Side-chain substitutions in a nanobody designed against a nematode thioredoxin

The target is a thioredoxin from the Strongyloidea, a member of the family of small proteins that reduce disulfide bonds.

Target sequence: VIVSVIQVINSTSPVVVDFHADWCGPCRTLGPRLEEKVSGRNGAVLMAKINIDQAGELAMDYGVTAVPTVMSFKNGERIGMFTGVISDDEIDDFLDDAVNH

Starting nanobody (VHH) sequence: QVQLQESGGGLEQPGGSLRLSCATSGVTWELDRMGWYRQAPGKQRELVATFNFDGKENYADFVEGRFTISRDNAKNTVYLQMNGLRPEDTAVYYCHAALDNRGVKIYELYWGQGTQVTVSS

The predicted pose of the binder on its target:
Amino acid sequence: VIVSVIQVINSTSPVVVDFHADWCGPCRTLGPRLEEKVSGRNGAVLMAKINIDQAGELAMDYGVTAVPTVMSFKNGERIGMFTGVISDDEIDDFLDDAVNH
Amino acid sequence: QVQLQESGGGLEQPGGSLRLSCATSGVTWELDRMGWYRQAPGKQRELVATFNFDGKENYADFVEGRFTISRDNAKNTVYLQMNGLRPEDTAVYYCHAALDNRGVKIYELYWGQGTQVTVSS
């Protein structure tokens, strides 16, 4: 639900947002790995997914110019961002930074 | 540098037709996804029609067979033939491209400036 995604982004808890598209092969590689790592942190970080074909204006509002793009937020403020498929260690660092922010 | 320029919008009566054009540069047809999106006032931008990376056409359900996407590689132009226009088709129509950048495992996203389509009785 679009309203639910916006509420999650504005959460006081850290949130990671995966901007993706169904036709995007790298997105299908990154998504499950990110989901697994978020799940492994026992609620310390929340995750939302935004399909750019269904919510393109929202993606543009957040400055997304490539997929996959992952952004982290806390209290509605962006903490970090990466694009493309990065290593497991880099994903871990990204999530840890969001949790410890 | 990728550039997208739309044209062909305008005012039309219900049941009428329009053909939108998108002049493109810097896009490689074999590897790119291209298409048309639209945004009505107060609504989110939504997919209308695309050429997928395999060259197959894809249409949103609301199109209901009324629109046809096509391309002319000699002119570097993508078209949207819009038939059976309805008032709810009123929107700004945007050309969109996704460019495969395999070096960094991303698709770069590009948009045109938009062309207004208005359908009123």

Both chains are numbered sequentially, without a standard antibody scheme. The site comprises target Trp23 to Pro26, the loop from Val64 to Pro68, the stretch from Thr83 to Val85, and a flank formed by Ile52, Asp53, Glu57 and Met60. All structures and outcomes described here are computed, and none has been measured.

In the starting model, the binder's CDR3 lies along the target's Val64 to Pro68 loop, while residues from all three CDRs touch target Trp23 and the framework meets the flank. Each variant is made from the baseline, the best design up to that point, and is compared with it. Substitutions are always in the binder.

Phe53 to Leu in CDR2, with Ile106 to Val and Leu109 to Ser in CDR3, ranks far worse. In the baseline, Phe53 rests on target Trp23, Ile106 on Ala66 and Thr83, and Leu109 on Ile52 and Thr65 to Val67. Each replacement removes nonpolar surface, a plausible cause, but the variant has no reliable pose and the three cannot be separated.

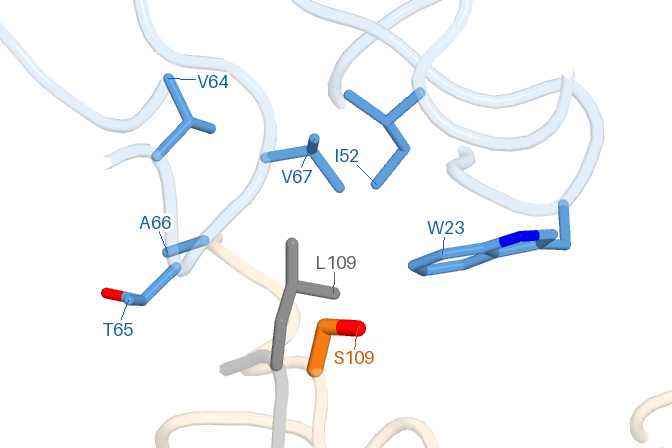
Leu109 to Ser beside target Trp23, Ile52 and Val64 to Val67, with the old side chain in gray, the new one in orange and the target's residues in blue. Throughout, dashed lines are the polar contacts of just the one model drawn; the text goes by what most predictions agree on, which may be fewer bonds.

Val104 to Leu, in CDR3, ranks better and becomes the baseline. Valine only grazes target Gly84 and Val85, and leucine grazes Gly84. Elsewhere, framework Gln44 gains a contact with target Ala55. The local contacts do not explain the improvement.

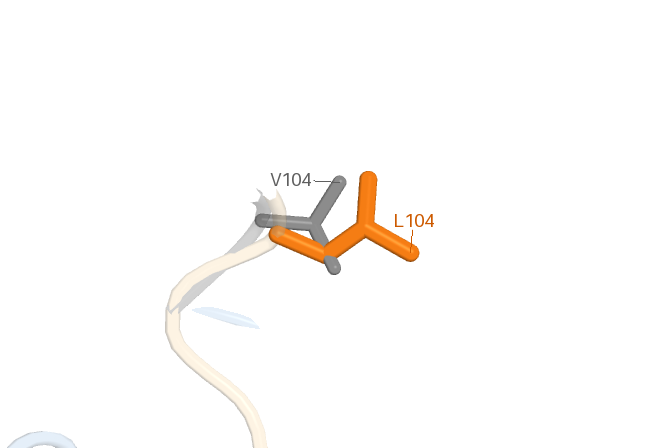
Val104 to Leu, with no target residue near enough to be drawn.

With Arg33 to Ile in CDR1, and Lys105 to Phe and Glu108 to Asn in CDR3, the modelled interaction gets much weaker. Arg33 lies against target Trp23 and forms a salt bridge with Asp53, Lys105 contacts Pro26 and Val85, and Glu108 brushes Thr65 and Ala66. Isoleucine cannot form that salt bridge, but the variant is not placed with confidence and the cause remains open.

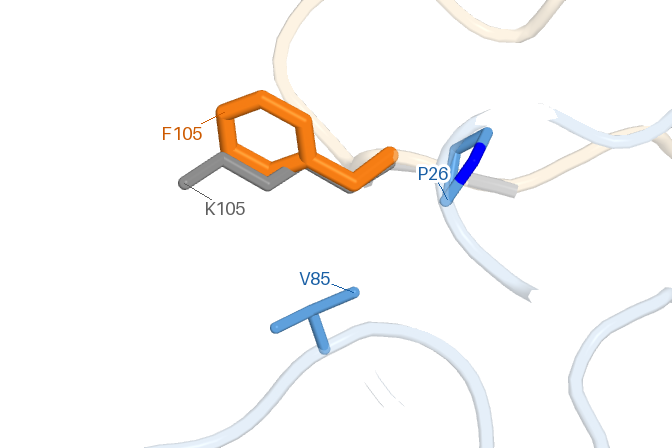
Lys105 to Phe near target Pro26 and Val85.

Ala98 to Asp, in CDR3, ranks far lower. Both side chains touch target Trp23, and binder Gln44 loses a hydrogen bond to the backbone of target Leu58. The likely problem is that a carboxylate replaces a methyl group against the indole ring, where it would shed water with little compensation.

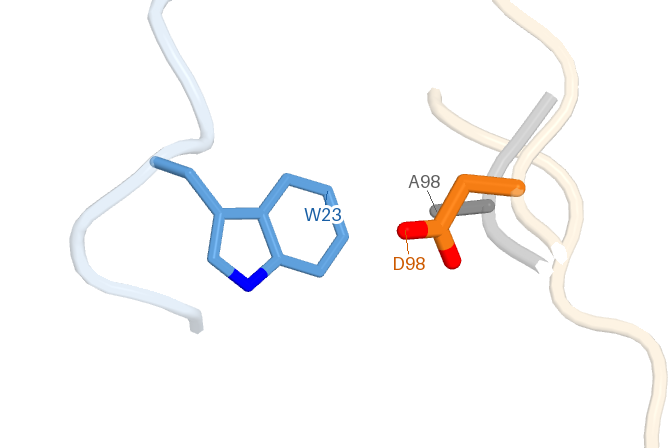
Ala98 to Asp next to target Trp23.

Combining Arg33 to Ile, Tyr107 to Arg and Leu109 to Phe gives a design that ranks far worse. In the baseline, CDR3 Tyr107 covers target Trp23, Cys24 and Pro26, and Leu109 also reaches Trp23. Their backbones hydrogen-bond to target Val67 and Thr65, respectively. Added charge and bulk may disturb this pairing, as may the loss of Arg33, but no dependable pose emerges to show it.

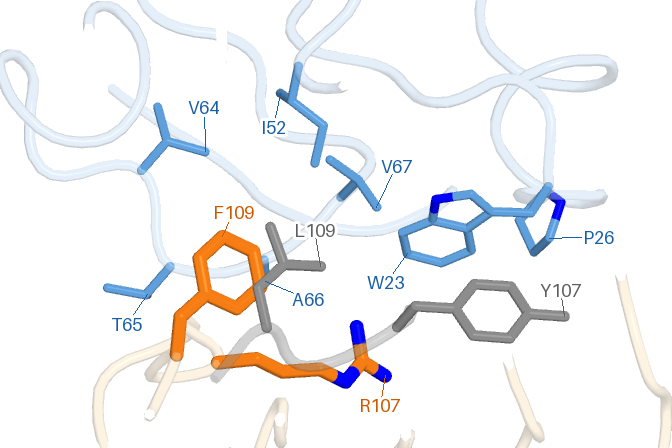
Leu109 to Phe and Tyr107 to Arg among target Trp23, Pro26, Ile52 and Val64 to Val67.

Leu109 to Ile, on its own, ranks worse. Isoleucine touches the same target residues and keeps the backbone bond to Thr65, while framework Gln39 and Gln44 lose contacts with target Glu57, Ile2 and Ala55. Because the two side chains are isomers, shape is the probable cause: branching nearer the backbone may seat the binder slightly differently.

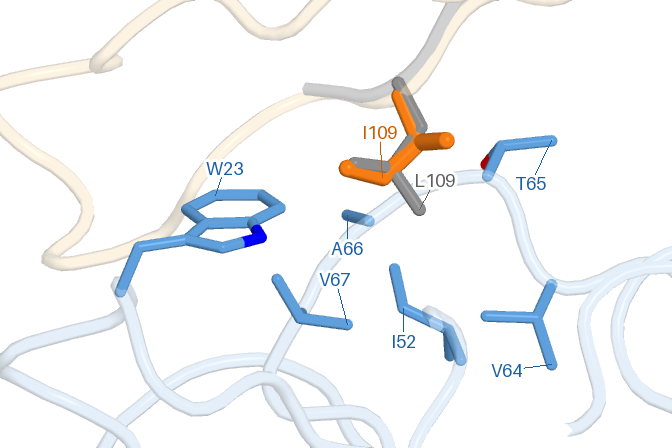
Leu109 to Ile against target Trp23, Ile52 and Val64 to Val67.

Arg33 to Pro, Lys56 to Pro and Ile106 to Leu together leave the ranking about unchanged, and the baseline stays. Pro33 retains the contact with target Trp23 but gives up the salt bridge, and position 56, in CDR2, has no stable contact either way. Leu106 adds target Gly84, and binder Lys105 gains a backbone hydrogen bond with target Val85, while Gln39 and Gln44 lose contacts on the flank. Gains and losses may cancel, but the salt bridge appears dispensable here.

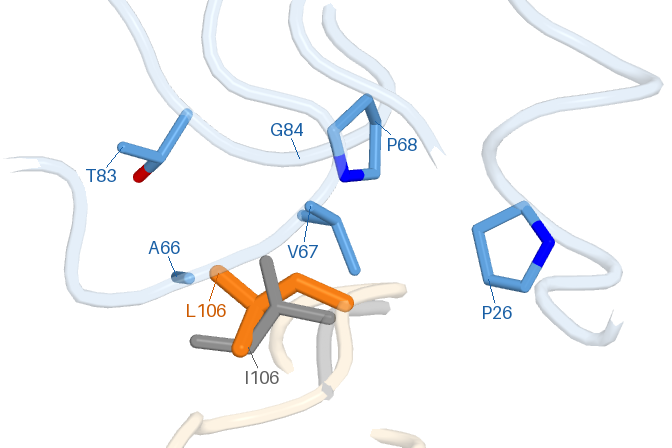
Ile106 to Leu near target Pro26, Ala66 to Pro68, Thr83 and Gly84.

The variant with Asn52 to Phe, Phe53 to Leu and Tyr107 to Gly ranks much lower. Position 52, in CDR2, makes no lasting contact before or after, and Leu53 loses the contact with target Trp23. Gly107 keeps the backbone bond to Val67 but has no side chain to cover Trp23, Cys24 and Pro26. Gln39 and Gln44 also lose flank contacts. Removing two aromatic rings from around Trp23 is a likely cause.

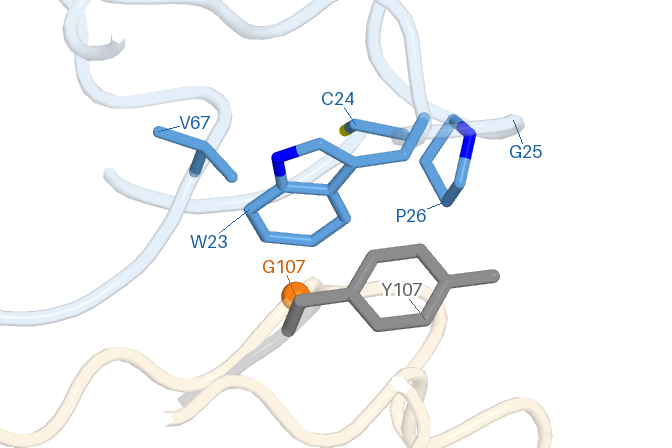
Tyr107 to Gly beside target Trp23 to Pro26 and Val67.

For Arg33 to Pro, Asn52 to Phe and Lys105 to Gln, the modelled interaction gets stronger, and all three are carried forward. Pro33 and now Phe52 both lie against target Trp23. Gln105 keeps the lysine's contacts with Pro26 and Val85, and binder Ile106 gains target Val67. Nonpolar packing around the tryptophan may outweigh the lost salt bridge and the flank contacts shed by Gln39 and Gln44, although no substitution can be credited individually.

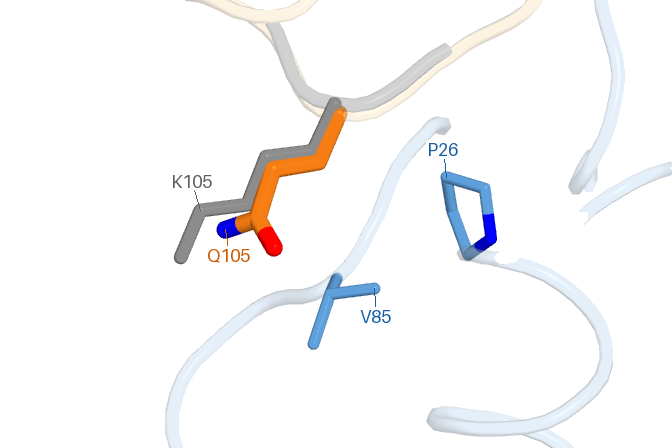
Lys105 to Gln near target Pro26 and Val85.

Phe52 to Met, Leu104 to Tyr and Tyr107 to Phe rank lower as a set. Met52 still touches target Trp23, position 104 remains at the margin near Gly84 and Val85, and Phe107 reproduces the tyrosine's contacts. Binder Ile106 loses target Val67. The missing ring at 52 or hydroxyl at 107 could matter, but such similar contacts offer little explanation.

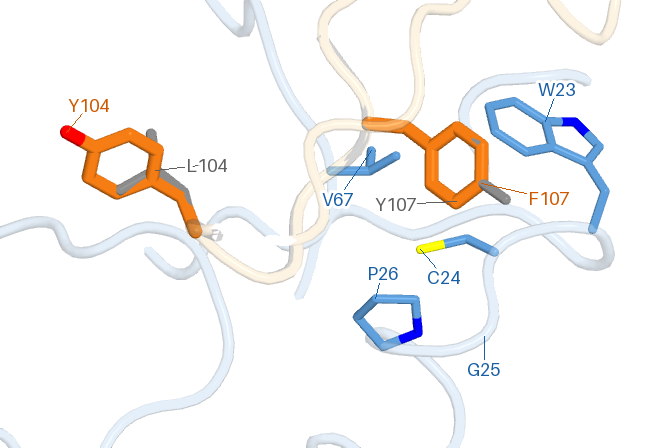
Tyr107 to Phe and Leu104 to Tyr, with target Trp23 to Pro26 and Val67.

Ile106 to Leu alone ranks about level with the baseline and is not adopted. Leucine keeps target Ala66 and Thr83 and exchanges Val67 for Gly84. Binder Gln105 gains a backbone bond with target Val85, and Leu109 regains a contact with Trp23 that comes and goes between models. This position seems to accept either isomer.

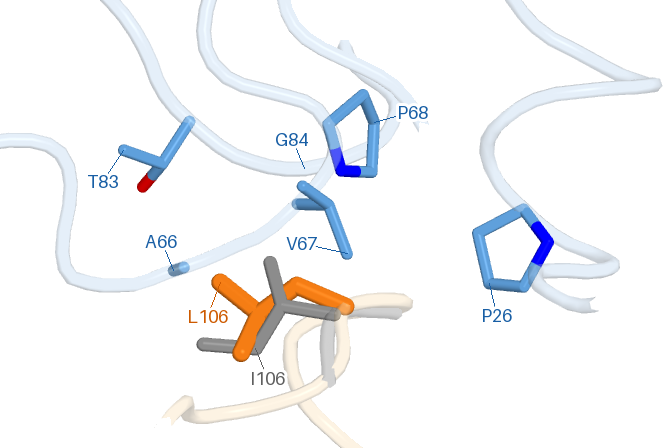
Ile106 to Leu alongside target Pro26, Ala66 to Pro68, Thr83 and Gly84.

Pro33 to Leu, Tyr107 to Phe and Leu109 to Met make the modelled interaction far weaker. Leu33 and Phe107 preserve their predecessors' contacts, and Met109 adds target Trp23 and Val64. Framework Gln44 and Leu47 also gain contacts on the flank. These additions do not account for the result, and they show that touching more of the target need not mean fitting it better.

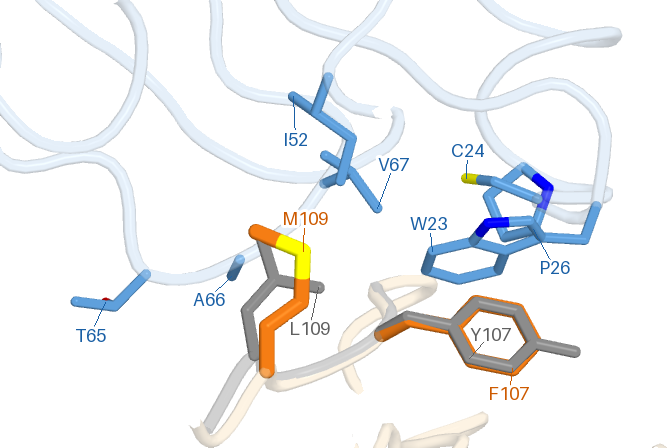
Leu109 to Met and Tyr107 to Phe among target Trp23, Cys24, Pro26, Ile52 and Thr65 to Val67.

A variant carrying Pro33 to Leu, Arg102 to Pro and Gln105 to Gly ranks far worse. Leu33 stays on target Trp23, and position 102, in CDR3, makes no persistent contact in either form. Gly105 only skims Pro26, Val85 and their neighbors, and binder Ile106 loses target Val67. Proline and glycine could both reshape CDR3, though Leu33 may also contribute.

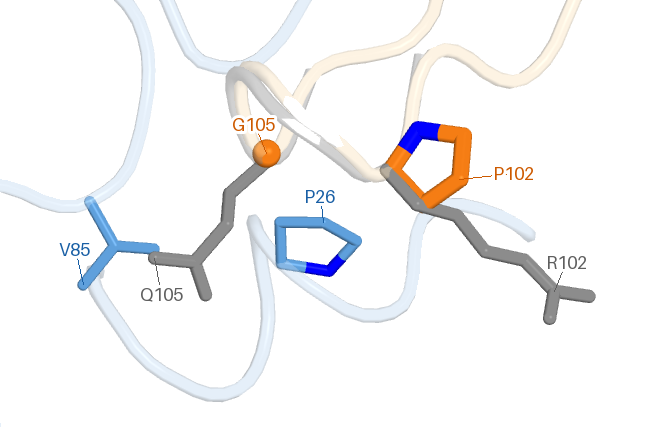
Gln105 to Gly and Arg102 to Pro, with target Pro26 and Val85.

Trp29 to Glu, Lys56 to Pro and Ile106 to Leu rank higher, and this variant becomes the baseline. Neither position 29, in CDR1, nor position 56 has a stable target contact before or after. Leu106 again trades target Val67 for Gly84, a change that makes little difference alone. The gain may therefore involve indirect effects of the other two on the binder's loops, which the contacts do not reveal.

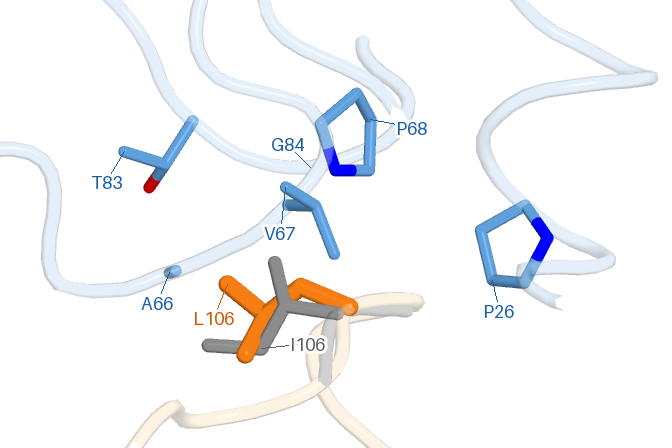
Ile106 to Leu, shown with target Pro26, Ala66 to Pro68, Thr83 and Gly84.

With Phe52 to Gln, Tyr107 to Glu and Leu109 to Met, the design ranks far lower. Gln52 hardly reaches target Trp23, and Glu107 loses Pro26 while keeping Trp23, Cys24 and the backbone bond to Val67. Met109 adds Val64. Polar groups in place of two aromatic rings probably suit this nonpolar patch poorly, although the methionine may share responsibility.

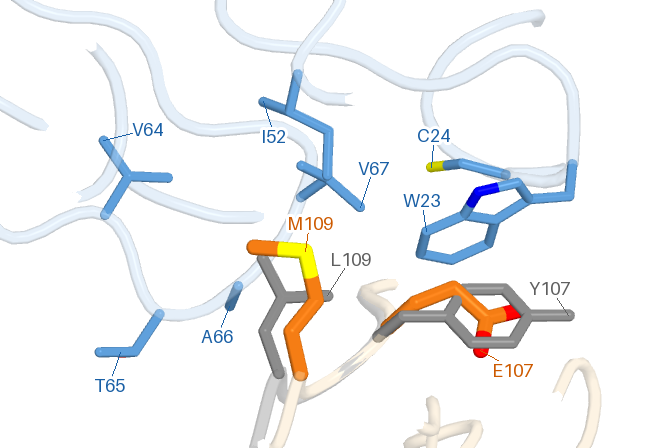
Leu109 to Met and Tyr107 to Glu among target Trp23, Cys24, Ile52 and Val64 to Val67.

Leu109 to Gln alone makes the modelled interaction much weaker. Glutamine keeps the backbone bond and side-chain contact with target Thr65 but loses Trp23, Ile52, Ala66 and Val67. An amide is a poor match for this hydrophobic pocket, and backbone pairing apparently cannot compensate.

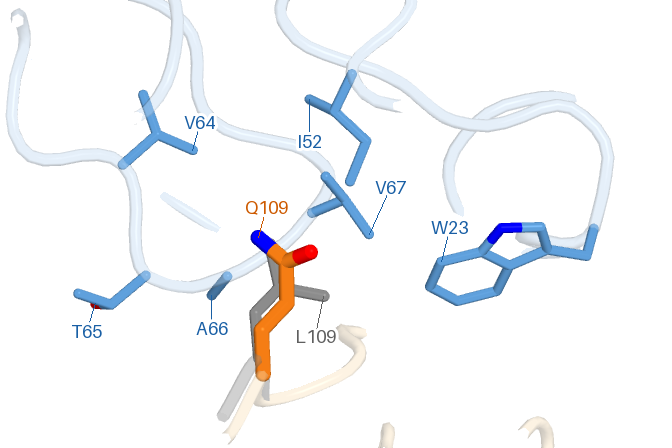
Leu109 to Gln facing target Trp23, Ile52 and Val64 to Val67.

Pro33 to Ala, Leu104 to Phe and Glu108 to Gln together rank far worse. In the baseline, Pro33 sits on target Trp23, while Leu104 and Glu108 make only glancing contacts, with Gly84 and Val85 and with Thr65 and Ala66. The variant's pose is uncertain, so contacts cannot identify the cause.

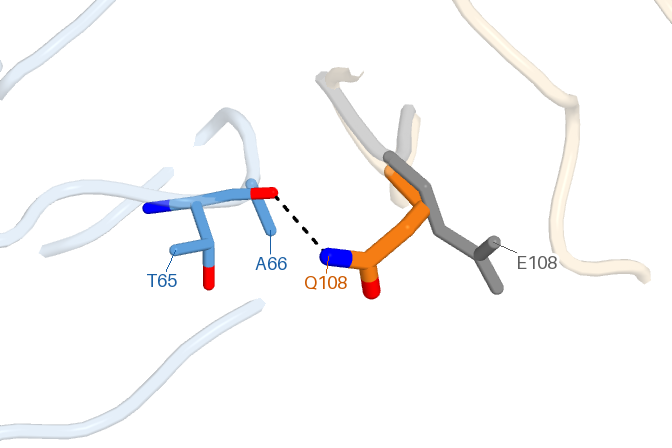
Glu108 to Gln near target Thr65 and Ala66.

Pro33 to Val, Tyr107 to Trp and Leu109 to Ile rank much lower. Val33 and Trp107 keep the earlier contacts. Ile109 retains target Ile52 and Thr65 and gains Val64, but loses Trp23, Ala66 and Val67, and framework Arg45 loses a hydrogen bond with target Glu57. The larger ring at 107 may displace a residue that already ranks below leucine at 109.

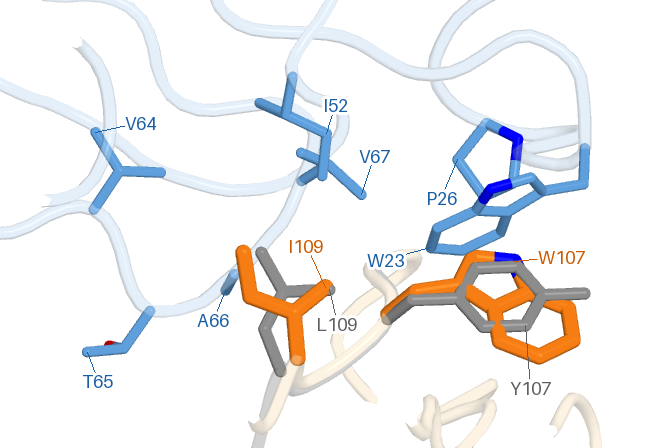
Tyr107 to Trp and Leu109 to Ile among target Trp23, Pro26, Ile52 and Val64 to Val67.

The best design overall carries Trp29 to Glu, Arg33 to Pro, Asn52 to Phe, Lys56 to Pro, Val104 to Leu, Lys105 to Gln and Ile106 to Leu. It ranks far better than the starting nanobody, and its interface is predicted with confidence.

Final sequence: QVQLQESGGGLEQPGGSLRLSCATSGVTEELDPMGWYRQAPGKQRELVATFFFDGPENYADFVEGRFTISRDNAKNTVYLQMNGLRPEDTAVYYCHAALDNRGLQLYELYWGQGTQVTVSS

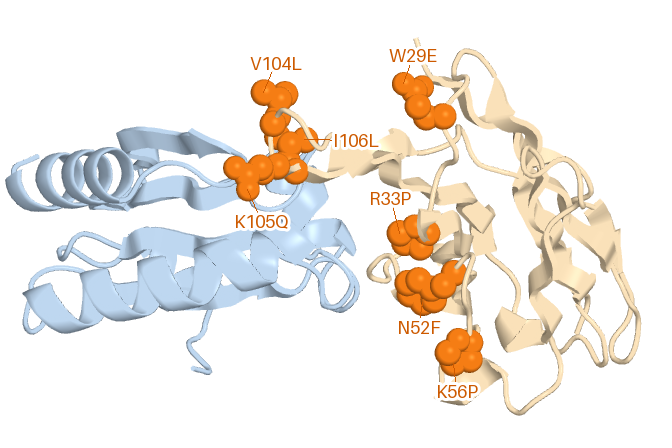
The whole final complex, with the target in pale blue, the binder in pale orange and the side chains that differ from the start as orange spheres.

For this target, the predictions favor a CDR3 whose backbone pairs with target Val85, Val67 and Thr65 through binder positions 105, 107 and 109. Leucine is preferred at 109, in the pocket formed by target Trp23, Ile52 and Thr65 to Val67. Tyrosine at 107 covers Trp23 to Pro26, and every variant replacing it ranks lower, although always alongside other substitutions. Position 106 accepts leucine or isoleucine, glutamine serves at 105, and leucine outranks valine at 104.

The predictions also favor nonpolar partners for target Trp23, supplied by binder Pro33, Phe52 and a small, uncharged Ala98, with no need for a salt bridge to target Asp53. On the flank, framework Tyr37 hydrogen-bonds to Asp53, Gln44 and Arg45 meet Glu57, and Arg45 and Trp111 rest on Met60, although none of these binder residues is varied here. The clearest things to avoid are a negative charge at 98 and a polar or beta-branched side chain at 109, followed, less certainly, by removing aromatic rings from around target Trp23.